Substitutions in a minibinder against NADPH-dependent 7-cyano-7-deazaguanine reductase

The starting design is a 67-residue minibinder that lays its second strand along a strand of the target, NADPH-dependent 7-cyano-7-deazaguanine reductase from Prochlorococcus marinus, and rests its helix on the adjoining surface. Nothing here is measured experimentally; all structures and binding effects are computational predictions.

Target sequence: MSTAKLDDSTQRPLYGERIIKESKIICFENPNKKRIYEISIDLPEFTCKCPFSGYPDFAKLNIIYQPNLRVYELKSLKLYINNFRDIKISHEEVVNRIMDDLLSAGSPHWIHLNASFNPRGNVSMQLDIFSGQKKN

Starting design: DDYLEVTLVYNLNDDDDDGNDDYMIVRIFFDLDKFNDDSRETLLALIDYFYKSSGKLPSISFSKKRQ

Folding the sequences together gives this model.
Amino acid sequence: MSTAKLDDSTQRPLYGERIIKESKIICFENPNKKRIYEISIDLPEFTCKCPFSGYPDFAKLNIIYQPNLRVYELKSLKLYINNFRDIKISHEEVVNRIMDDLLSAGSPHWIHLNASFNPRGNVSMQLDIFSGQKKN
Amino acid sequence: DDYLEVTLVYNLNDDDDDGNDDYMIVRIFFDLDKFNDDSRETLLALIDYFYKSSGKLPSISFSKKRQ
């Protein structure tokens, strides 16, 4: 009568390519709206494509924010960021697009997006975008 | 100003990603002078939310930092 329970790995779907098409940032409710605290998220392997050459551009992203009503859900954020891997877009345009989407999803009190792009020809670029005002 | 830095390291690998590790580093900062039971409950709630979404528990470390 007793049947060994199948481990759950046999039921996991293989959706890699399909998941990339869904890029919405999902949030959870902030568990403590009365306390000011900061969350920093490192995304060290950001990739997009140069709009002229199509070669990959590599960057380290950092998002630091003070939650208001919402906290970013980590897996959705990672998938959203991975979606840029095949997109031809300038450094300035991609960082602004990510900031706009973060603001739309999370509406934090304050947010800072830093992007540190790998050097080309002895030039390295860092882009910093801020929105909102820090609460005390 | 002193603050408590809590570092959470998540391995977010799915079975669909051959050879690449999917790691995410999250840092949470609390004013050390104001850290109390309410702050600890907030931290635990955040970890619970992240666990419910990813199915993964983080590696956790603590550091005291100065401005």

Binder residues I25, R27 and F29 form backbone hydrogen bonds with target D42, S40 and E38, respectively. Alongside this pairing, binder Y10, M24, V26 and F50 gather around target L74, while L46 on the binder's helix sits against target P31, Y37, I39 and V71. Salt bridges link binder D22 to target K78, binder R27 to target D42, and binder D38 to target R35. Each candidate below makes substitutions in the binder and is compared with the current lead, initially this design.

The first candidate, D38E, leaves predicted binding essentially unchanged. Aspartate at this helix position hydrogen-bonds to target N32 and pairs with target R35. The longer glutamate keeps that salt bridge and reaches target K34 but gives up N32, apparently an even trade. The starting design stays.

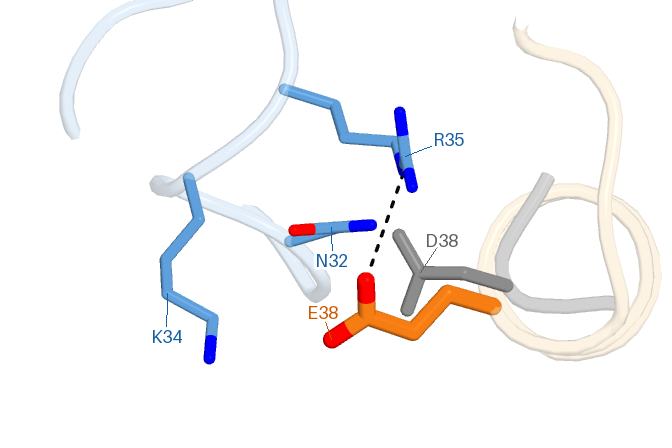
D38E beside target N32, K34 and R35, with the old side chain in gray, the new one in orange and target residues in blue. Each close-up shows one of several predicted models, with close polar atoms joined by dashes; only those that persist from model to model count as bonds in the text.

D14E with I25F scores about level with the current lead and is not kept. Neither acid at loop position 14 holds a lasting contact. Phenylalanine at strand position 25 retains the backbone bond to target D42 and adds side-chain contact with it, while binder D22 loses its salt bridge to target K78.

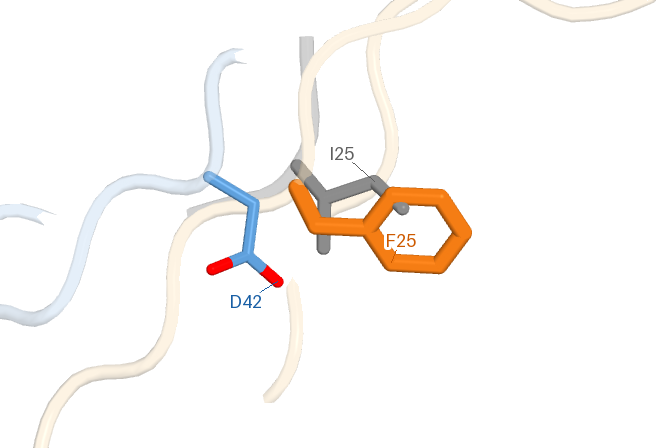
I25F beside target D42.

Combining I25Y, I28Y, T42W and F50T reduces predicted binding. The binder can no longer be placed reliably, so its new contacts cannot be read. Enlarging I28 and T42, which lie against target I39 and Y37 respectively, may crowd the interface, and F50T removes a ring from target V71 and L74. No one substitution can be blamed, and all are dropped.

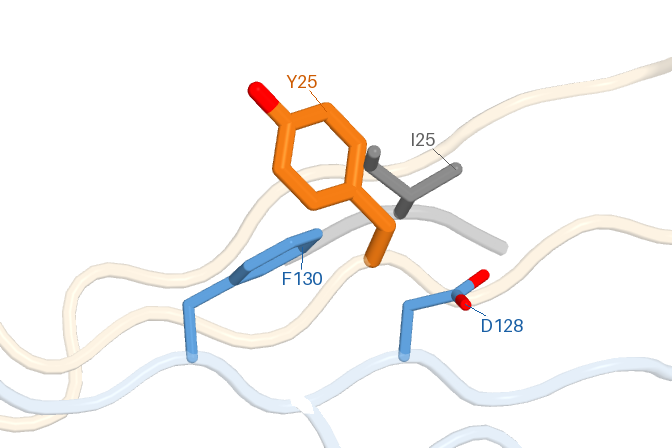
I25Y near target D128 and F130, with the old binder overlaid on the new pose.

F29I alone is expected to enhance affinity, and it enters the current lead. Isoleucine keeps both the backbone bond and the side-chain contact with target E38, but does not reach target S40 as the ring does. Elsewhere, binder M24 gains target L43 and binder K34 makes a backbone hydrogen bond to target R35, while binder I28 leaves target I39. Beta-branched side chains favor strands, so isoleucine may steady this end of the pairing.

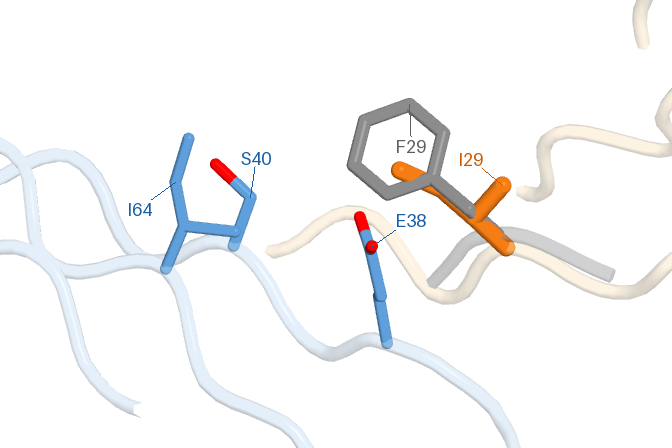
F29I beside target E38, S40 and I64.

With D21F and I25T, predicted affinity increases, and both are carried forward. Little changes locally: loop residue 21 still only grazes target E45, and threonine meets target D42 as isoleucine does. The gains are elsewhere, with binder L12 contacting target L74 and K78, and binder D14 pairing with target K75. Removing an acid near E45 and placing a small polar group beside D42 are both plausible benefits, but their contributions cannot be separated.

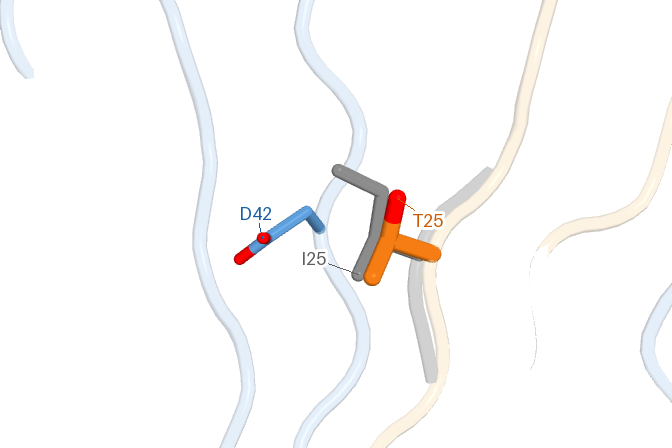
I25T beside target D42.

The single substitution D14Y has a strongly negative predicted effect and is rejected. The loop aspartate forms a salt bridge with target K75, whereas tyrosine finds no stable partner, and the whole binder adopts another pose. This suggests that the charge helps to position the loop in the current lead, although the added bulk may also matter.

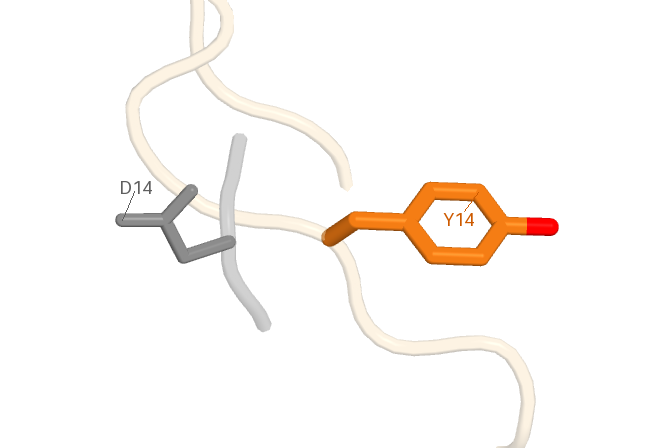
D14Y with the old binder overlaid on the new pose and no target residue near enough to draw.

A candidate carrying N11S, N13D and T25I scores below the current lead and is set aside. Position 11 has no regular target contact either way, position 13 loses a faint one with target K78, and position 25 still meets target D42. The loop trades partners: binder L12 and D14 release target L74, K75 and K78, while binder G19 and F21 engage target R85 and N82. That exchange may account for the decline.

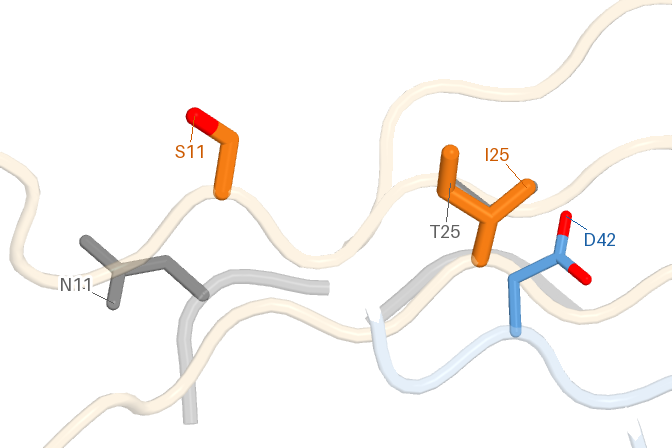
T25I and N11S, shown with target D42.

Predicted affinity decreases with F21N, T25I and D38E, so the current lead stands. Asparagine at 21 only brushes target E45, like phenylalanine, and position 25 keeps its contacts. Glutamate at 38 holds target R35 but loses the hydrogen bond to target N32. Binder L12 and D14 again let go of the target, which hints that the shared T25I influences the loop indirectly.

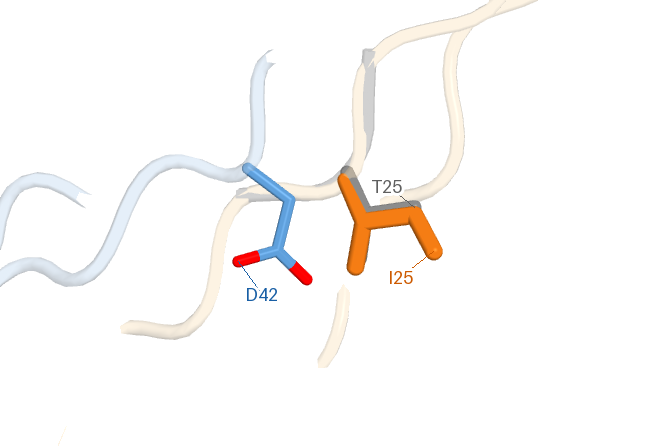
T25I beside target D42.

Together, T25I, N36D and L46I greatly reduce predicted binding and are discarded. In the helix, isoleucine at 46 keeps target P31 and Y37 but misses V71, perhaps because branching nearer the backbone changes its reach. Loop position 36 turns a hydrogen bond with target R35 into a salt bridge. Position 25 keeps only its backbone bond, and the contacts of binder L12 and D14 vanish again, so several losses could contribute.

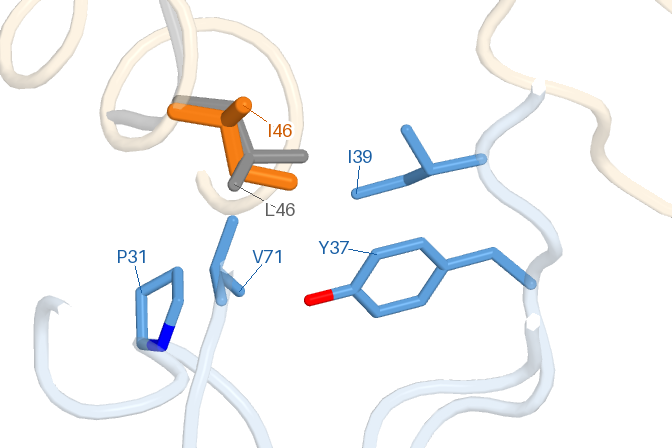
L46I among target P31, Y37, I39 and V71.

For the helix pair Y49R and S54L, predicted binding is improved, making this the current lead. Serine at 54 hardly reaches target E73, whereas leucine lies against target L74 and K75, plausibly extending the hydrophobic cluster. Arginine at 49 keeps the contact with target F28 but loses P31. Binder D15 now pairs with target K78 while binder L12 and D14 disengage, so their earlier arrangement is not essential in every design. Neither substitution is tested alone.

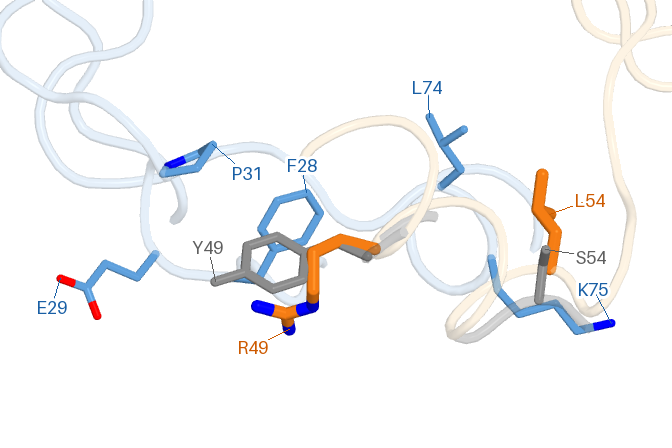
Y49R and S54L with target F28, E29, P31, L74 and K75.

The predicted effect of F21W, R27H and K34G is negative, and none is retained. In the current lead, binder F21 nestles among target L43, P44, E45 and K78; the larger tryptophan keeps only E45. Histidine at 27 preserves the strand pairing but loses arginine's side-chain hydrogen bond to target S40 and salt bridge to target D42, as suits a shorter, mostly neutral residue. Glycine at 34 keeps the backbone bond to target R35, making the other substitutions likelier causes.

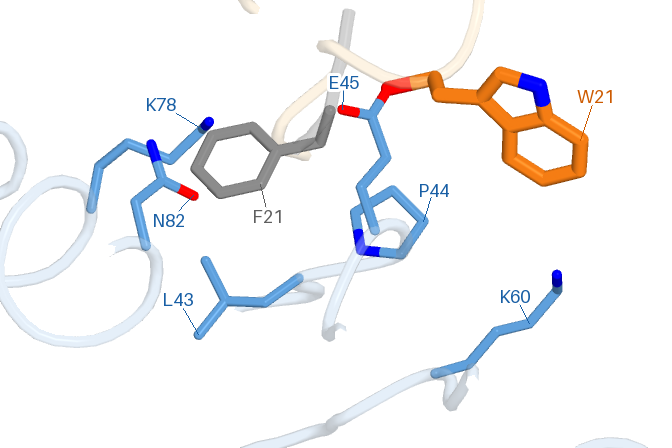
F21W with nearby target residues, including L43, P44, E45 and K78.

D18P, D38E and S61E score slightly above the current lead and are all adopted. Loop position 18 goes from glancing contact to a backbone hydrogen bond with target R85, possibly because proline restricts the loop's motion. Glutamate at 38 keeps target R35 and loses N32, and position 61 on the third strand has no consistent partner. D38E is neutral by itself in the starting design, so the small gain may come from the others.

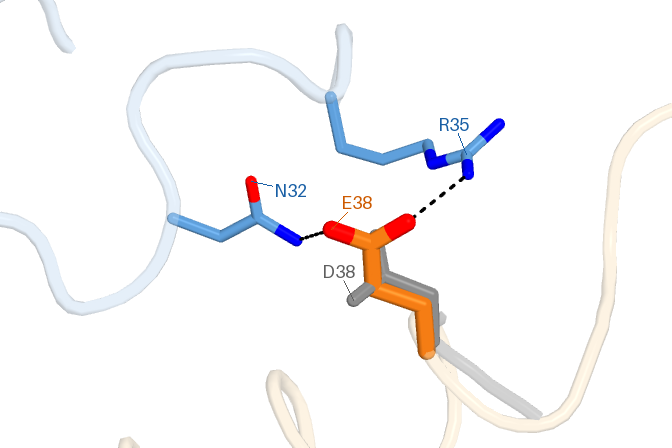
D38E beside target N32 and R35.

With A45M and S53W, predicted affinity decreases sharply, and the current lead is kept. Both original helix residues are small and close to the target, A45 against target P31 and S53 against target E73 and the backbone of K75. The altered binder sits differently, with methionine unengaged and tryptophan on target E92 and E93. The original site probably lacks room for one or both larger side chains.

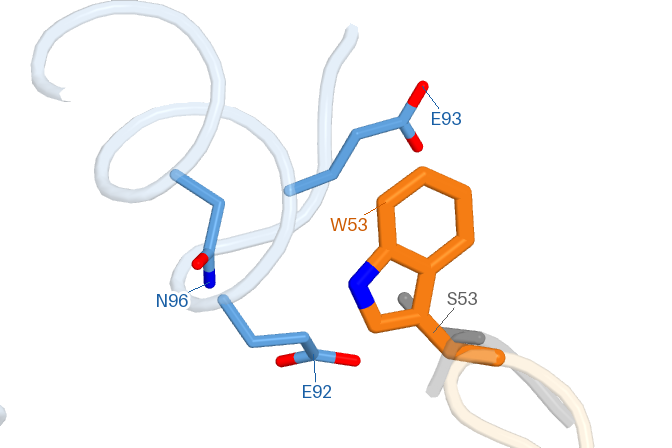
S53W near target E92, E93 and N96, with the old binder overlaid on the new pose.

F21L plus T25R scores far below the current lead and goes no further. Binder F21 occupies a patch formed by target L43, E45, K78 and I81, and binder T25 pairs with target D42. After substitution the binder relocates, with leucine at target F130 and G132 and arginine making a backbone bond and a salt bridge with target D128. Its exposed strand can apparently pair with another stretch of the target, so attractive new contacts need not signal progress.

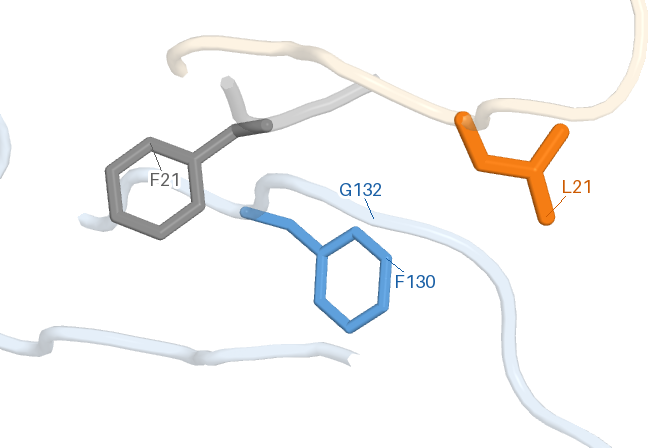
F21L near target F130 and G132, with the old binder overlaid on the new pose.

The set D22R, M24L, T42L and L54I is expected to reduce affinity and is not taken up. The pose changes: arginine at 22 pairs with target D100, position 24 leaves target L74 and K78 for L127 and I129, position 42 leaves target N32 and Y37 for V123, and position 54 loses its hold. Disturbing the cluster around target L74 while removing the hydroxyl that can bond to target N32 may undermine the original site.

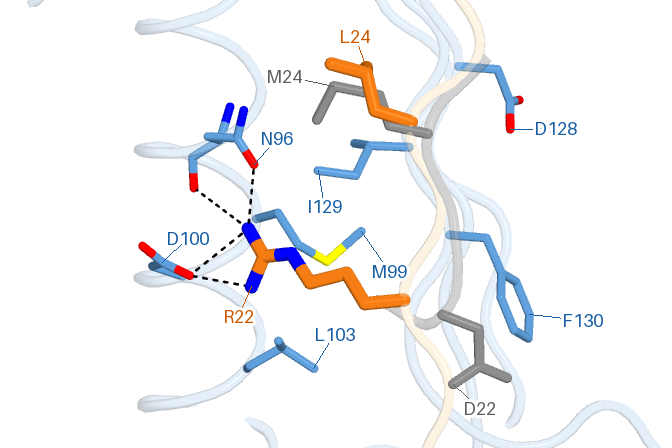
D22R and M24L near target N96, M99, D100 and I129, with the old binder overlaid on the new pose.

G19D, N36D and L46I have a large negative predicted effect, leaving the current lead in place. The binder moves, and position 19 swaps light contact near target N82 and R85 for a backbone bond with target K134. Positions 36 and 46 end up without stable partners, forfeiting leucine's fit against target F28, P31, Y37 and V71. This is another steep decline involving L46I, though N36D accompanies it both times.

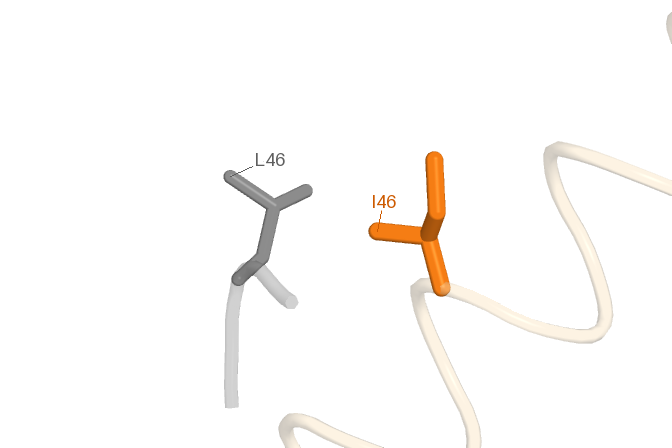
L46I with the old binder overlaid on the new pose and no target residue within drawing range.

Predicted binding is slightly improved by Y10F, G19D, N36D and R40E, which join the current lead. Phenylalanine on the first strand touches target L74 as tyrosine does, so the hydroxyl seems dispensable. Aspartate at 36 forms a salt bridge with target R35, the acids at 19 and 40 have no lasting contacts, and binder D22 replaces D15 as a partner of target K78. Since G19D and N36D are tolerated here, L46I becomes the likeliest cause of the declines it shares with them.

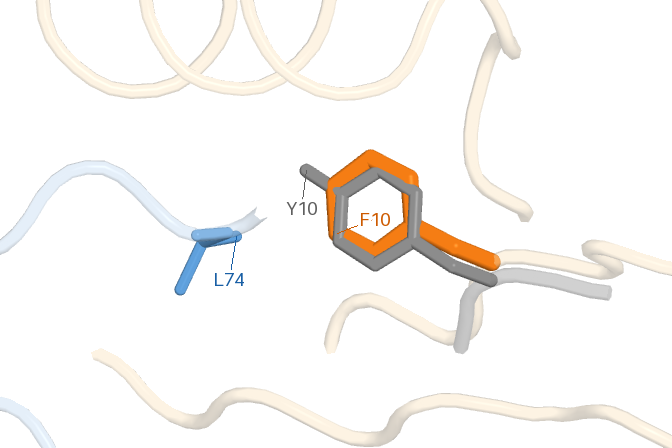
Y10F beside target L74.

Introducing T25H, I29W and T42M reduces predicted binding, and they are left out. Histidine keeps the contacts with target D42, and tryptophan spreads from target E38 onto S40 and I64. Methionine adds target P31 but cannot replace threonine's hydrogen bond to target N32, and binder E38 loses its bond to that residue too. The extra contact seems not to repay the lost hydrogen bonds or the removal of beta-branched residues from the strand.

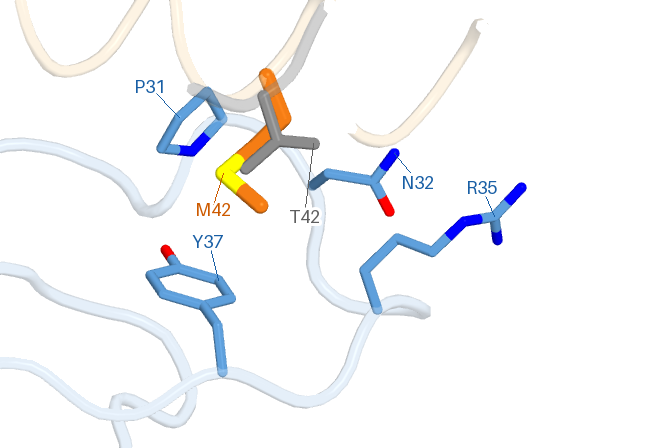
T42M among target P31, N32, R35 and Y37.

With R27Y, R49L and F50I, the design scores far below the current lead, which is retained. Tyrosine at 27 keeps the backbone bond to target S40 but gives up the salt bridge to target D42. Leucine at 49 adds target P31, while isoleucine at 50 loses target F28 and V71 and holds only L74. Binder F10 and V26 also come away from target L74, suggesting that the hydrophobic center loosens.

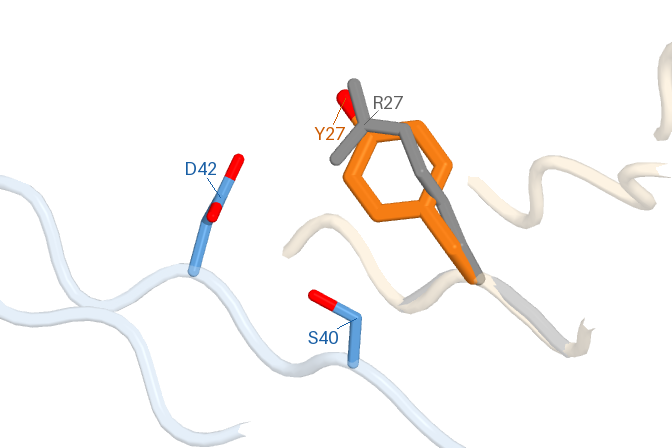
R27Y beside target S40 and D42.

The best design overall carries Y10F, D18P, G19D, D21F, I25T, F29I, N36D, D38E, R40E, Y49R, S54L and S61E. It scores far above the starting design, and its interface is predicted with confidence.

Final design: DDYLEVTLVFNLNDDDDPDNFDYMTVRIIFDLDKFDDESEETLLALIDRFYKSLGKLPSIEFSKKRQ

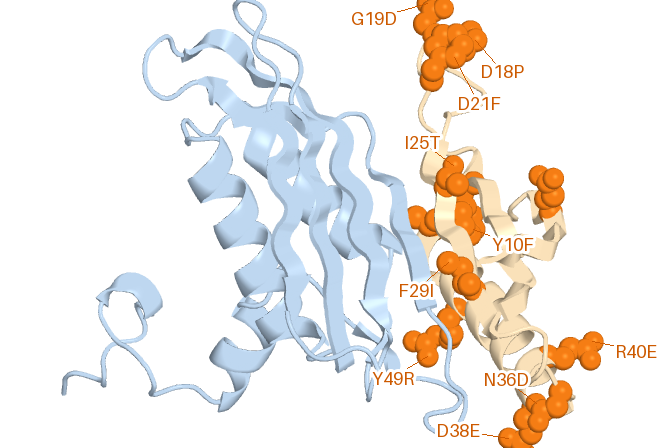
The whole final complex, with the target in pale blue, the binder in pale orange and side chains that differ from the start as orange spheres.

The predictions favor a binder whose strand pairs with target E38, S40 and D42, with compact beta-branched residues at binder positions 25 and 29 and an arginine at 27 to reach target D42. Of these, isoleucine at 29 has the cleanest evidence. They also favor hydrophobic cover for target L74 from binder F10, M24, V26, F50 and L54, with leucine at 46 and phenylalanine at 50 spanning target F28 and V71. Around the edge, the favored designs offer target N32 a hydrogen bond from binder T42, place acids at binder 36 and 38 near target R35, and keep binder F21 in a loop whose acids can meet target K75 or K78.

The predictions disfavor tyrosine in place of a salt-bridging binder D14. With less certainty, because the substitutions come in groups, they also argue against isoleucine at binder 46 or 50, a return to isoleucine at 25, bulk at 45 and 53, nonpolar replacements at 42, and loss of the positive charge at 27.